A CZB domain and a nanobody: reading an interface one change at a time

A single glutamate stands out on this site. It sits on a helix with histidines, lysines and a leucine for neighbours, so a binder that settles here has to satisfy a negative charge while also covering greasy and aromatic surface. The target is a CZB domain-containing protein from Thermonema, and the binder is a nanobody. Every structure and every effect on binding described here is computed, taken from how a structure prediction model scores the interface; nothing is measured.

Target sequence: MRNIDFLTAKANHINWRIRLLNYLEGKESLSHEEVLSHTDCRLGKWIYAQGMEKYGQLKDMQQLEEIHKQLHEATAKVVLLKEQGKNAEAGAEYEKMKQLSEKLIQTLEALDKQVEASL
Starting nanobody: QVQLVESGGGLVQPRGSLRLSCAASGFTSDIIYMSWYRQAPGKEREMVSTIFFATGEKNYSDSVKGRFTISRDNAKNTVYLHMNSLKPEDTAVYYCNALTFNSYPWGQGTQVTVSS

This is the structural model for those sequences.
């Protein structure tokens, strides 16, 4: 039976990213409360409820946790910079956020292959 | 969840200094950042300073940059706001706030009064 932990984690992240980018790219301004109320992170819940316990010994799982933290920091900075009227700086941070999301997906894919190969 | 308790507010003379503390308790491992906000009478609440937990990066509003310093004690999950060169316009209720992956808790606030 294929392990679905990382497939589910990836799907949850992509759904979160779609909702987040819709708010950031063209729908409306976001506050901290709007980020929280509209972009609940199911991947984050899984990482700390199950993922680190099951896979925390794996280097790529530790990297996933770190990238996930940095992604949320970058997202929060975009919102804070926009609130301060610092649009150029917010744009730069927005690109960093998108790069972190891509790296997070790559790390999930690497974990999926690594765990599958050890079965 | 995360709960926040502020302390250290009070009355201070202009150009004086004050240190605010915000202690976080509960599931603190999922904190993304902690911030200080303030609200003066008749004004909207505004961000003062933020510290990001993963990188240690700090952010300041322009009105306090160079005068206030945010810092963190990882062992106690406590964030400090070191306020120097205080002005009457810094008079406000100061609120601690945190962002976690799933919540956005606020403290009760602590009054800072800078008398002229």
């Amino acid at each position: 039976m294929r392990n679905i932990d990382f497939l589910t984690a990836k799907a949850n992240h992509i759904n979160w990213r779609i909702r987040l980018l819709n708010y950031l790219e063209g729908k409306e301004s976001l506050s901290h409360e709007e980020v929280l109320s509209h972009t609940d992170c199911r991947l984050g819940k899984w990482i700390y409820a199950q993922g680190m316990e099951k896979y925390g010994q794996l280097k790529d799982m530790q990297q996933l946790e770190e990238i996930h933290k940095q992604l949320h920091e970058a997202t929060a900075k975009v919102v804070l910079l926009k609130e301060q009227g610092k649009n150029a700086e917010a744009g730069a941070e927005y690109e960093k956020m998108k790069q972190l999301s891509e790296k997070l997906i790559q790390t999930l894919e690497a974990l999926d292959k690594q765990v599958e190969a050890s079965l | 969840q995360v709960q926040l308790v502020e302390s250290g507010g009070g009355l201070v003379q202009p150009r004086g200094s004050l240190r605010l503390s915000c202690a976080a308790s509960g599931f603190t491992s999922d904190i993304i950042y902690m911030s200080w906000y303030r609200q003066a009478p008749g004004k909207e609440r505004e961000m003062v300073s933020t510290i990001f937990f993963a990188t240690g990066e700090k952010n300041y509003s322009d009105s306090v940059k160079g005068r206030f310093t945010i810092s963190r004690d990882n062992a106690k999950n406590t964030v400090y706001l070191h306020m120097n060169s205080l002005k009457p316009e810094d008079t406000a209720v100061y609120y601690c706030n945190a962002l976690t992956f799933n919540s956005y808790p606020w403290g009760q606030g602590t009054q800072v009064t800078v008398s002229s």

Numbers simply count along each chain as shown, so the nanobody's follow no antibody scheme. The distinctive glutamate is the target's Glu73. In the starting model, the nanobody's CDR2 meets it with backbone hydrogen bonds from Phe53, Ala54 and Thr55, and Thr55 adds one from its side chain. Nearby, Phe52 covers Lys77 and Leu80, and Glu57 forms a salt bridge with Lys77. CDR1 brings Ile32 to His72 and Glu73. CDR3 places Phe101 against Tyr48, His68 and His72, and Tyr104 against Glu33 and Leu36. Each variant below is compared with the reference, meaning the best design so far; at first that is the starting nanobody.

The first variant carries A54V in CDR2 and S103N in CDR3. Ala54 touches Glu73 and holds it through its backbone, while Ser103 has no steady contact with the target. Does a larger aliphatic side chain at 54 pay off?

Result: predicted affinity is essentially unchanged, and the reference stays. Val54 keeps the backbone hydrogen bond and reaches Lys69 as well as Glu73, but Asn103 finds no steady partner. The extra bulk probably adds too little new contact to matter.

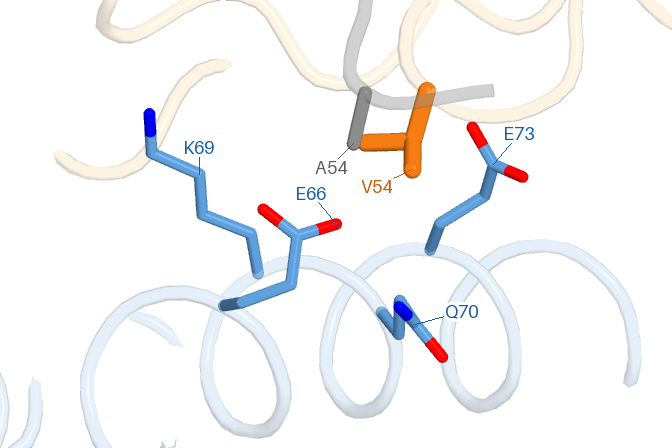
A54V in close-up, with the old side chain in gray, the new one in orange and target residues including Lys69 and Glu73 in blue. Only one of the repeated predictions is pictured each time, with dashes for its possible hydrogen bonds; the description keeps to bonds found in a majority of the models.

The next variant pairs A54L with T55S, side by side in CDR2. Ala54 is as before; Thr55 hydrogen-bonds to Glu73 through both its backbone and its side chain. What happens when one residue grows and its neighbour shrinks?

Result: this variant is predicted to bind more tightly than the starting design and becomes the reference. Leu54 now lies along Lys69 and Gln70 and keeps its backbone hydrogen bond to Glu73. Ser55 keeps both of its hydrogen bonds, though Tyr104 loses its contact with Glu33. A likely reason is that leucine covers more surface while serine still offers a hydroxyl, but the two mutations are not separated.

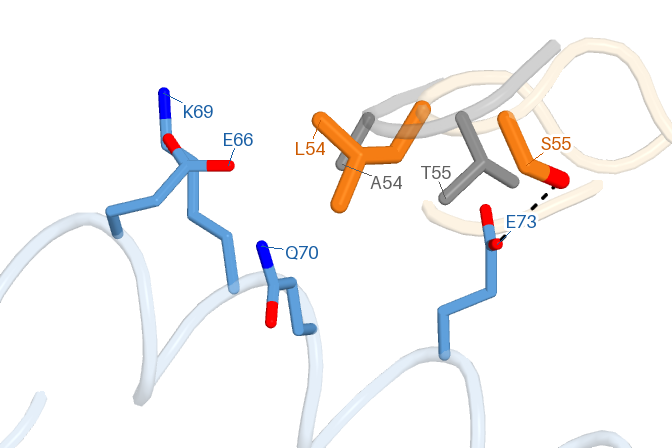
A54L and T55S beside target residues Lys69, Gln70 and Glu73.

Now S55A in CDR2 is combined with Y104L in CDR3. Ser55 is the residue hydrogen-bonded to Glu73, and Tyr104 rests against His32 and Leu36. Can the interface spare a hydroxyl and an aromatic ring?

Result: the variant is a poorer predicted binder, and the reference stays. Ala55 retains only the backbone hydrogen bond to Glu73. Leu104 turns to Glu33 instead of His32 and Leu36, and the salt bridge between the nanobody's Asp62 and the target's Lys86 disappears. Losing polar contact with a charged glutamate may contribute, although either mutation could be responsible.

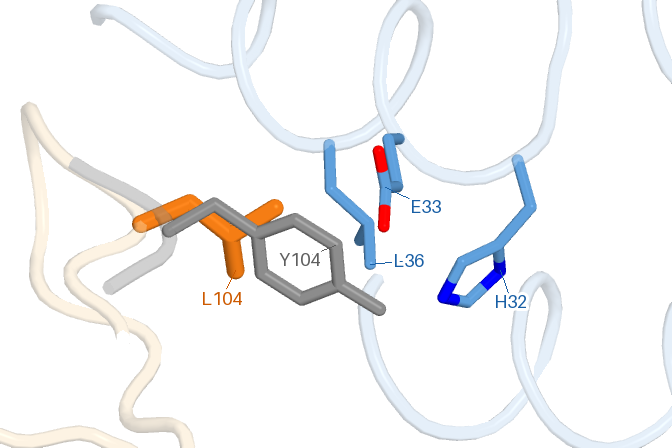
Y104L near target residues His32, Glu33 and Leu36.

This variant joins E57R in CDR2 to N102R in CDR3. Glu57 lies against Lys77 and forms a salt bridge with it; Asn102 makes only slight contact with Leu36. How does the site receive two arginines?

Result: predicted affinity falls sharply, and the reference stays. The model gives no dependable placement for either arginine, so there are no new contacts to interpret. Reversing the charge opposite Lys77 would be expected to replace attraction with repulsion, but the share due to N102R is unknown.

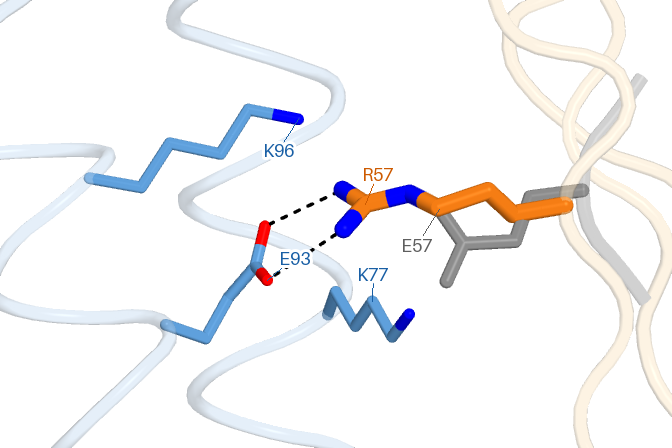
E57R with target residues Lys77, Glu93 and Lys96.

In CDR1, D30S and I32V are made together. Asp30 has no steady contact, whereas Ile32 sits against His72 and Glu73. Does trimming the isoleucine cost anything, and does the distant aspartate matter?

Result: the variant outperforms the reference in silico and takes its place. Val32 touches the same His72 and Glu73, and Ser30 remains without a steady contact. The contacts therefore do not explain the gain, nor do they show which mutation brings it.

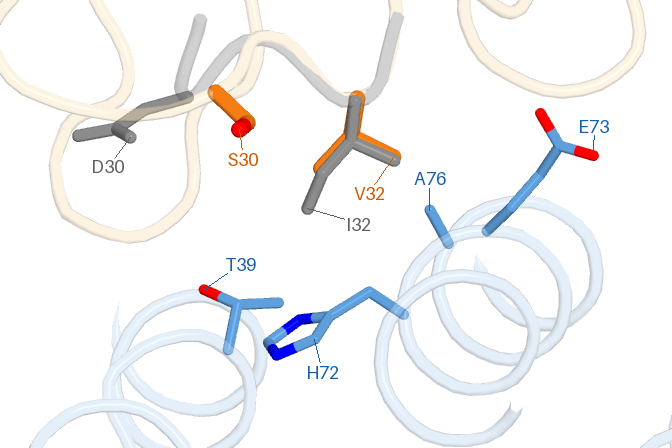
D30S and I32V close to target residues His72 and Glu73.

V32R in CDR1 comes with F52V in CDR2. Val32 still covers His72 and Glu73, and Phe52 spreads over Glu73, Ala76, Lys77 and Leu80. Might an arginine near Glu73 make up for a smaller residue at 52?

Result: no; the variant is predicted to bind far more weakly, and the reference stays. Neither new side chain can be placed with confidence. Replacing a phenylalanine with a valine probably gives up nonpolar cover over Leu80, but the effects of the two mutations cannot be told apart.

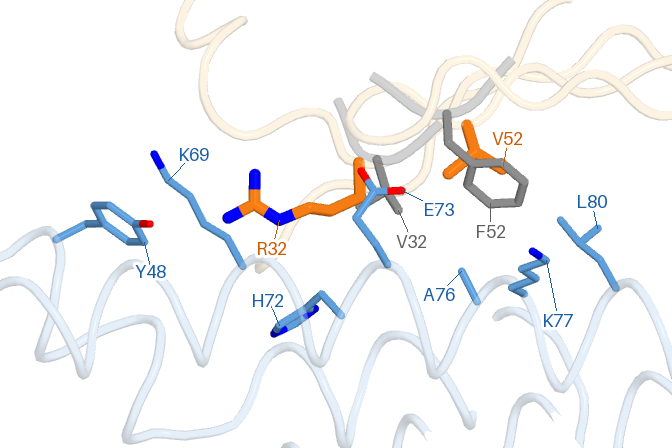
V32R and F52V among target residues His72, Glu73, Lys77 and Leu80.

F101I and Y104I both fall in CDR3. The backbone of Phe101 hydrogen-bonds to Thr39 and Asp40, and its ring lies against Tyr48 and His72. Tyr104 touches His32 and hydrogen-bonds to it. Will isoleucine, also hydrophobic, serve in both places?

Result: the variant is a far poorer predicted binder, so the reference stays. Ile101 still reaches Tyr48 and His72, and adds Gly44 and His68, but the backbone hydrogen bonds at this position are gone. Ile104 shifts to Leu36 and cannot hydrogen-bond to His32 through its side chain. The loss of both aromatic rings is a plausible cause, since hydrophobic contact as such persists.

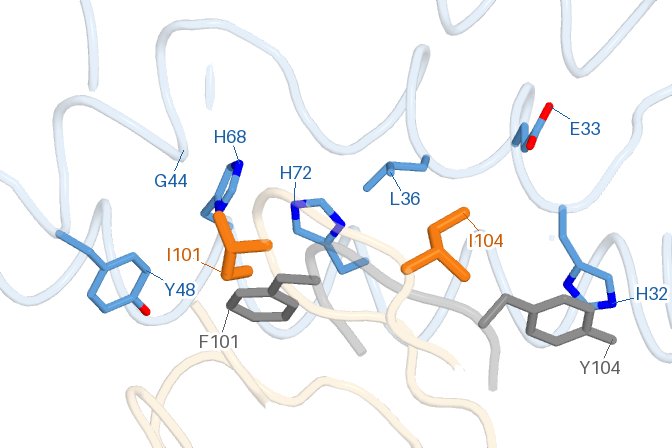
F101I and Y104I around target residues His32, Leu36, Tyr48 and His72.

Another CDR3 variant combines L99T with N102R. Leu99 rests on Leu36, and Asn102 only grazes Leu36 and Asp40. Can a smaller, more polar residue replace the leucine while an arginine stands next to the target's acid?

Result: predicted affinity drops by a wide margin, leaving the reference in place. Thr99 has no steady contact, and Arg102 ends up near Lys45, a residue of the same charge. Lost hydrophobic cover and charge repulsion both fit, and the variant does not say which weighs more.

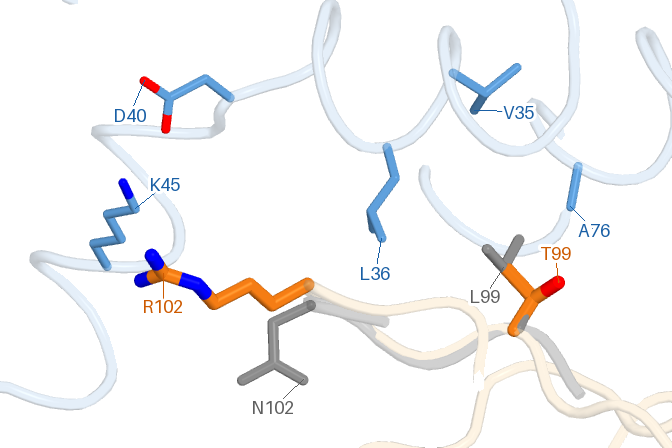
L99T and N102R near target residues Leu36, Asp40 and Lys45.

T50V in CDR2 is tried with F101K in CDR3. Thr50 touches Leu80; Phe101 holds Thr39 and Asp40 through its backbone and covers Tyr48 and His72 with its ring. What does a long, charged side chain do in the phenylalanine's place?

Result: the variant underperforms the reference in silico, and the reference stays. Val50 keeps Leu80, but Lys101 has only slight contact with Leu36 and Ser37. Elsewhere, Phe52 loses Leu80 and Asn59 loses its hydrogen bond to Gln84, while Met47 gains Leu80 and Leu99 gains Ala76. A flexible charged chain is probably a poor substitute for an aromatic ring against Tyr48 and His72.

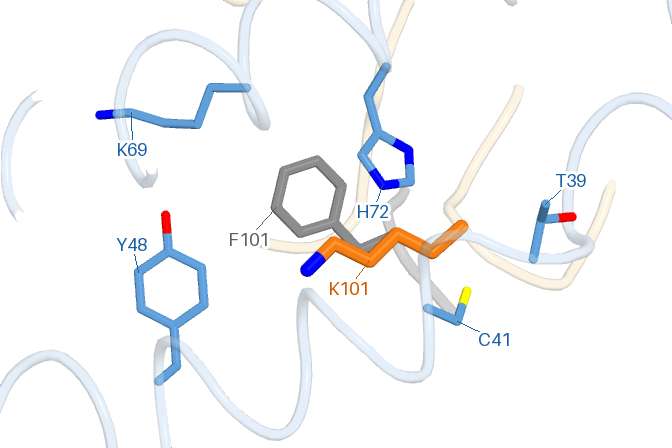
F101K with target residues Thr39, Tyr48 and His72.

F101K returns, now with Y33V in CDR1. Tyr33 lies against Ala76 and Leu80, and Phe101 is as just described. Does the lysine fare differently with a different partner?

Result: the variant is again predicted to bind more weakly, and the reference stays. Val33 keeps Leu80 but loses Ala76. Lys101 this time reaches His68 and His72, without the backbone hydrogen bonds or the contact with Tyr48. Hydrogen bonds from Asn59 to Gln84 and from Tyr104 to His32 also vanish. With F101K worse beside either partner, the missing aromatic ring is the likelier common cause.

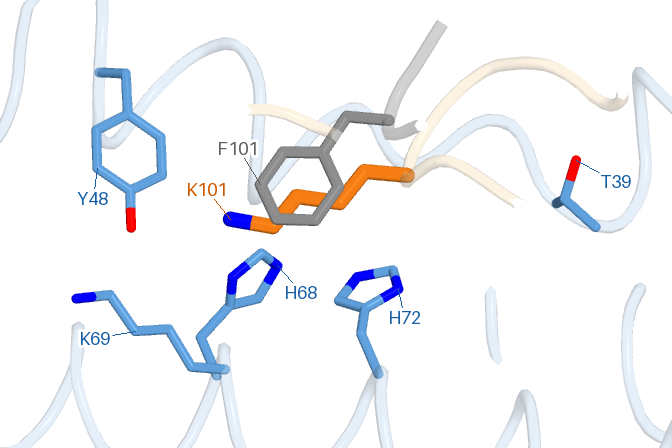
F101K near target residues Tyr48, His68 and His72.

In CDR2, F53R is joined by S55E. Phe53 has only slight contact with Glu73, and Ser55 hydrogen-bonds to that glutamate through backbone and side chain. Does new charge on both sides of the contact strengthen it?

Result: it is expected to hurt badly, and the reference stays. Arg53 has no more contact with Glu73 than the phenylalanine did. Glu55 keeps its backbone hydrogen bond but brings a negative charge up to the negative Glu73. That repulsion is the simplest explanation, though F53R is not tested alone.

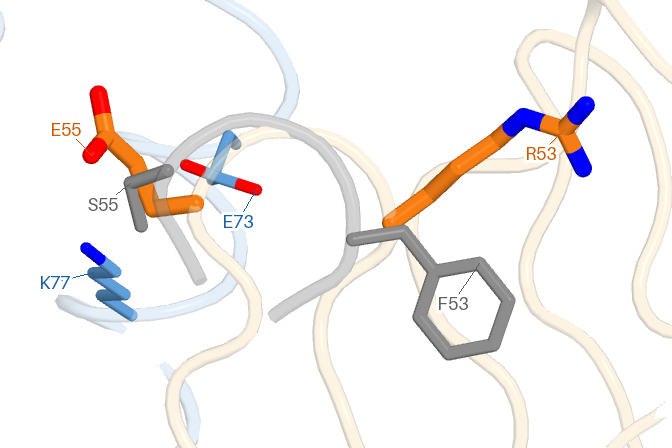
F53R and S55E facing target residues Glu73 and Lys77.

Y33H and M34I are neighbouring mutations in CDR1. Tyr33 covers Ala76 and Leu80, while Met34 has no steady contact with the target. Is the large tyrosine ring needed here?

Result: the variant is a better predicted binder and becomes the reference. His33 hardly meets Ala76, and Ile34 still has no steady contact. New contacts appear elsewhere instead: Phe27 with Tyr48, Asn59 with Leu80, and Asn102 with Lys45. A smaller side chain at 33 may let the neighbouring parts settle closer, but the contacts do not prove it, and M34I may share the credit.

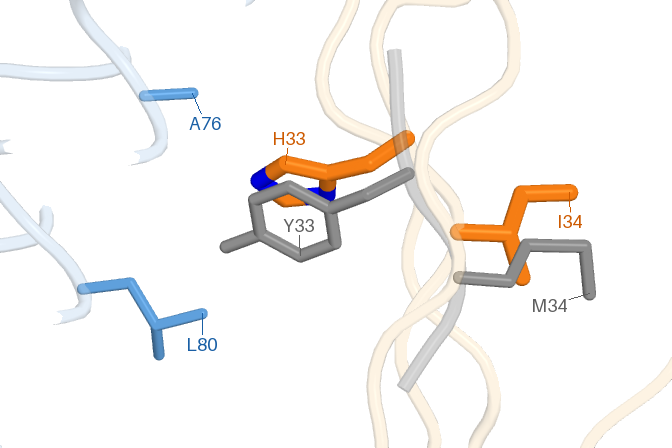
Y33H and M34I beside target residues Ala76 and Leu80.

S30N in CDR1 accompanies E57D in CDR2. Ser30 has no steady contact; Glu57 touches Lys77 and holds it in a salt bridge. Does the shorter acid still reach?

Result: predicted affinity barely moves, and the reference stays. Asp57 keeps both the contact and the salt bridge, and Asn30 gains nothing steady. Phe27 loses Tyr48 and Asn102 loses Lys45. The preserved negative charge probably explains why so little changes.

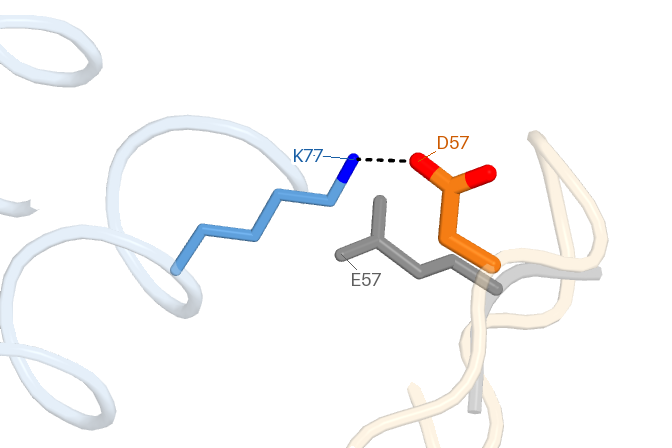
E57D opposite target residue Lys77.

K58T and N59D sit next to each other at the end of CDR2. Lys58 has no steady contact, while Asn59 lies against Leu80 and hydrogen-bonds to Gln84. What follows when a positive charge goes and a negative one arrives?

Result: the variant is predicted to bind more tightly and becomes the reference. Asp59 keeps the hydrogen bond to Gln84 but gives up Leu80, and Thr58 makes no steady contact. In CDR3, Leu99 and Tyr104 both gain His32. Against that, Val32 loses Glu73, Phe52 loses Ala76, and Glu57 now lies near the like-charged Glu73. These mixed changes do not settle the cause; a more negative CDR2 may suit nearby lysines such as Lys77.

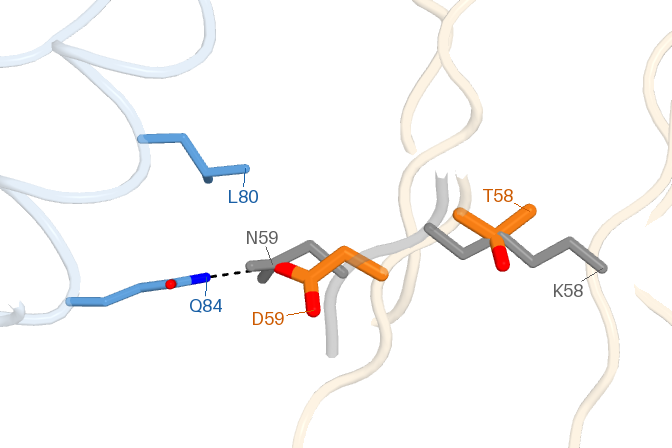
K58T and N59D near target residues Leu80 and Gln84.

F101L and N102R are adjacent in CDR3. Phe101 covers Tyr48, His68 and His72; Asn102 hydrogen-bonds to Asp40 and lies against Lys45. Will leucine do where the ring was, with arginine beside it?

Result: the variant is predicted to bind far more weakly, and the reference stays. Leu101 keeps only His72, and Arg102 has slight contact with Leu36 and Lys45, without the hydrogen bond to Asp40. Leu99 also loses His32, and Tyr104 loses Glu33. The smaller, non-aromatic side chain and the positive charge near Lys45 are both reasonable suspects.

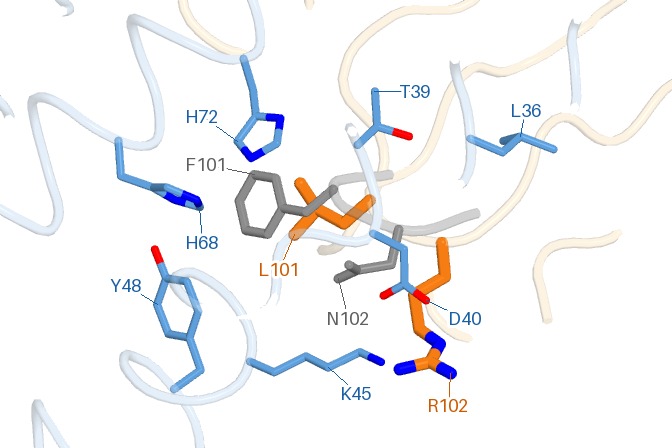
F101L and N102R among target residues Asp40, Lys45, Tyr48, His68 and His72.

V32Y in CDR1 is coupled with L99A in CDR3. Val32 touches His72, and Leu99 nestles among His32, Leu36 and Ala76. Can a tyrosine in one loop offset a trimmed leucine in another?

Result: predicted affinity falls steeply, and the reference stays. Tyr32 does gain a hydrogen bond to His68 and contact with Lys69 and His72, but Ala99 has no steady contact. The whole pose shifts: Phe101 loses His68 and His72, and Asn102 loses its hydrogen bond to Asp40. Tyrosine's bulk may crowd the site, and alanine is probably too small to fill the leucine's place.

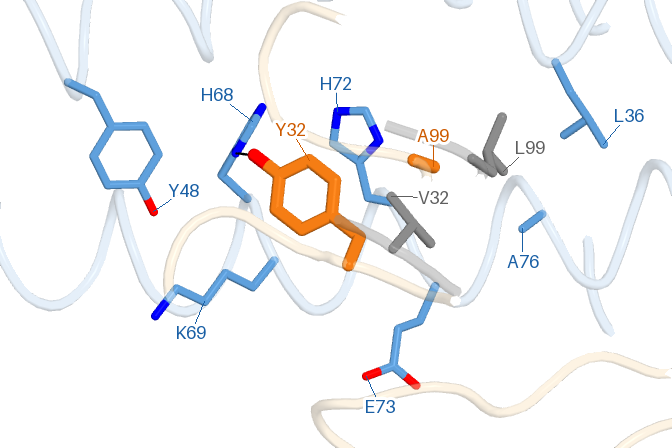
V32Y and L99A with target residues Leu36, His68, His72 and Ala76.

S29A in CDR1 is made with L99G in CDR3. Ser29 rests against Tyr48, and Leu99 again sits among His32, Leu36 and Ala76. How much depends on these side chains?

Result: the variant is a far poorer predicted binder, and the reference stays. Neither Ala29 nor Gly99 has a steady contact, and Asn102 loses both Asp40 and Lys45. New contacts from Val32 to Glu73 and from His33 to Leu80 do not compensate. Removing the leucine side chain leaves nothing to cover that hydrophobic patch, which is the likelier cause, though S29A may add to it.

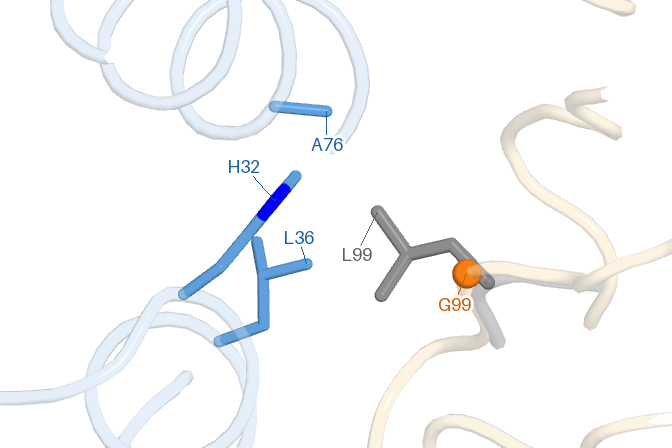
L99G near target residues His32, Leu36 and Ala76.

The best design overall is therefore the one carrying A54L, T55S, D30S, I32V, Y33H, M34I, K58T and N59D. It is predicted to bind far more tightly than the starting nanobody, with a confidently modelled interface.

Final nanobody: QVQLVESGGGLVQPRGSLRLSCAASGFTSSIVHISWYRQAPGKEREMVSTIFFLSGETDYSDSVKGRFTISRDNAKNTVYLHMNSLKPEDTAVYYCNALTFNSYPWGQGTQVTVSS

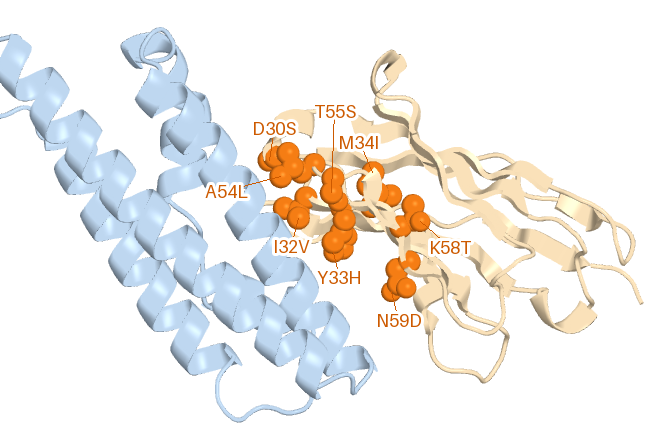
The whole final complex, with the target in pale blue, the nanobody in pale orange and the side chains that differ from the start as orange spheres.

What does this target want from a binder? The predictions favor an aromatic anchor in CDR3: phenylalanine at 101, against Tyr48, His68 and His72. Isoleucine, leucine and lysine all do worse there, though always alongside another mutation. They also favor leucine at 99, over His32, Leu36 and Ala76; threonine, alanine and glycine each accompany a large predicted loss. Tyrosine at 104 looks preferable to leucine or isoleucine, with the same caution about paired mutations.

Around Glu73, the predictions favor a small hydroxyl residue at 55, where alanine loses a hydrogen bond and glutamate brings repulsion. Leucine at 54 is promising, but its gain arrives together with T55S. Position 57 wants an acid for Lys77, and aspartate serves about as well as glutamate. Position 32 suits a modest aliphatic residue better than arginine or tyrosine, and 52 seems to need its phenylalanine, although these tests too are paired.

Arginine at 102, close to Lys45, is best avoided: it accompanies a large predicted loss with every partner tried. The gains that come with histidine at 33 and aspartate at 59 are worth keeping, but their causes remain open. In short, the predictions favor matching the charges at Glu73 and Lys77, and keeping the large hydrophobic and aromatic side chains of CDR3 in place.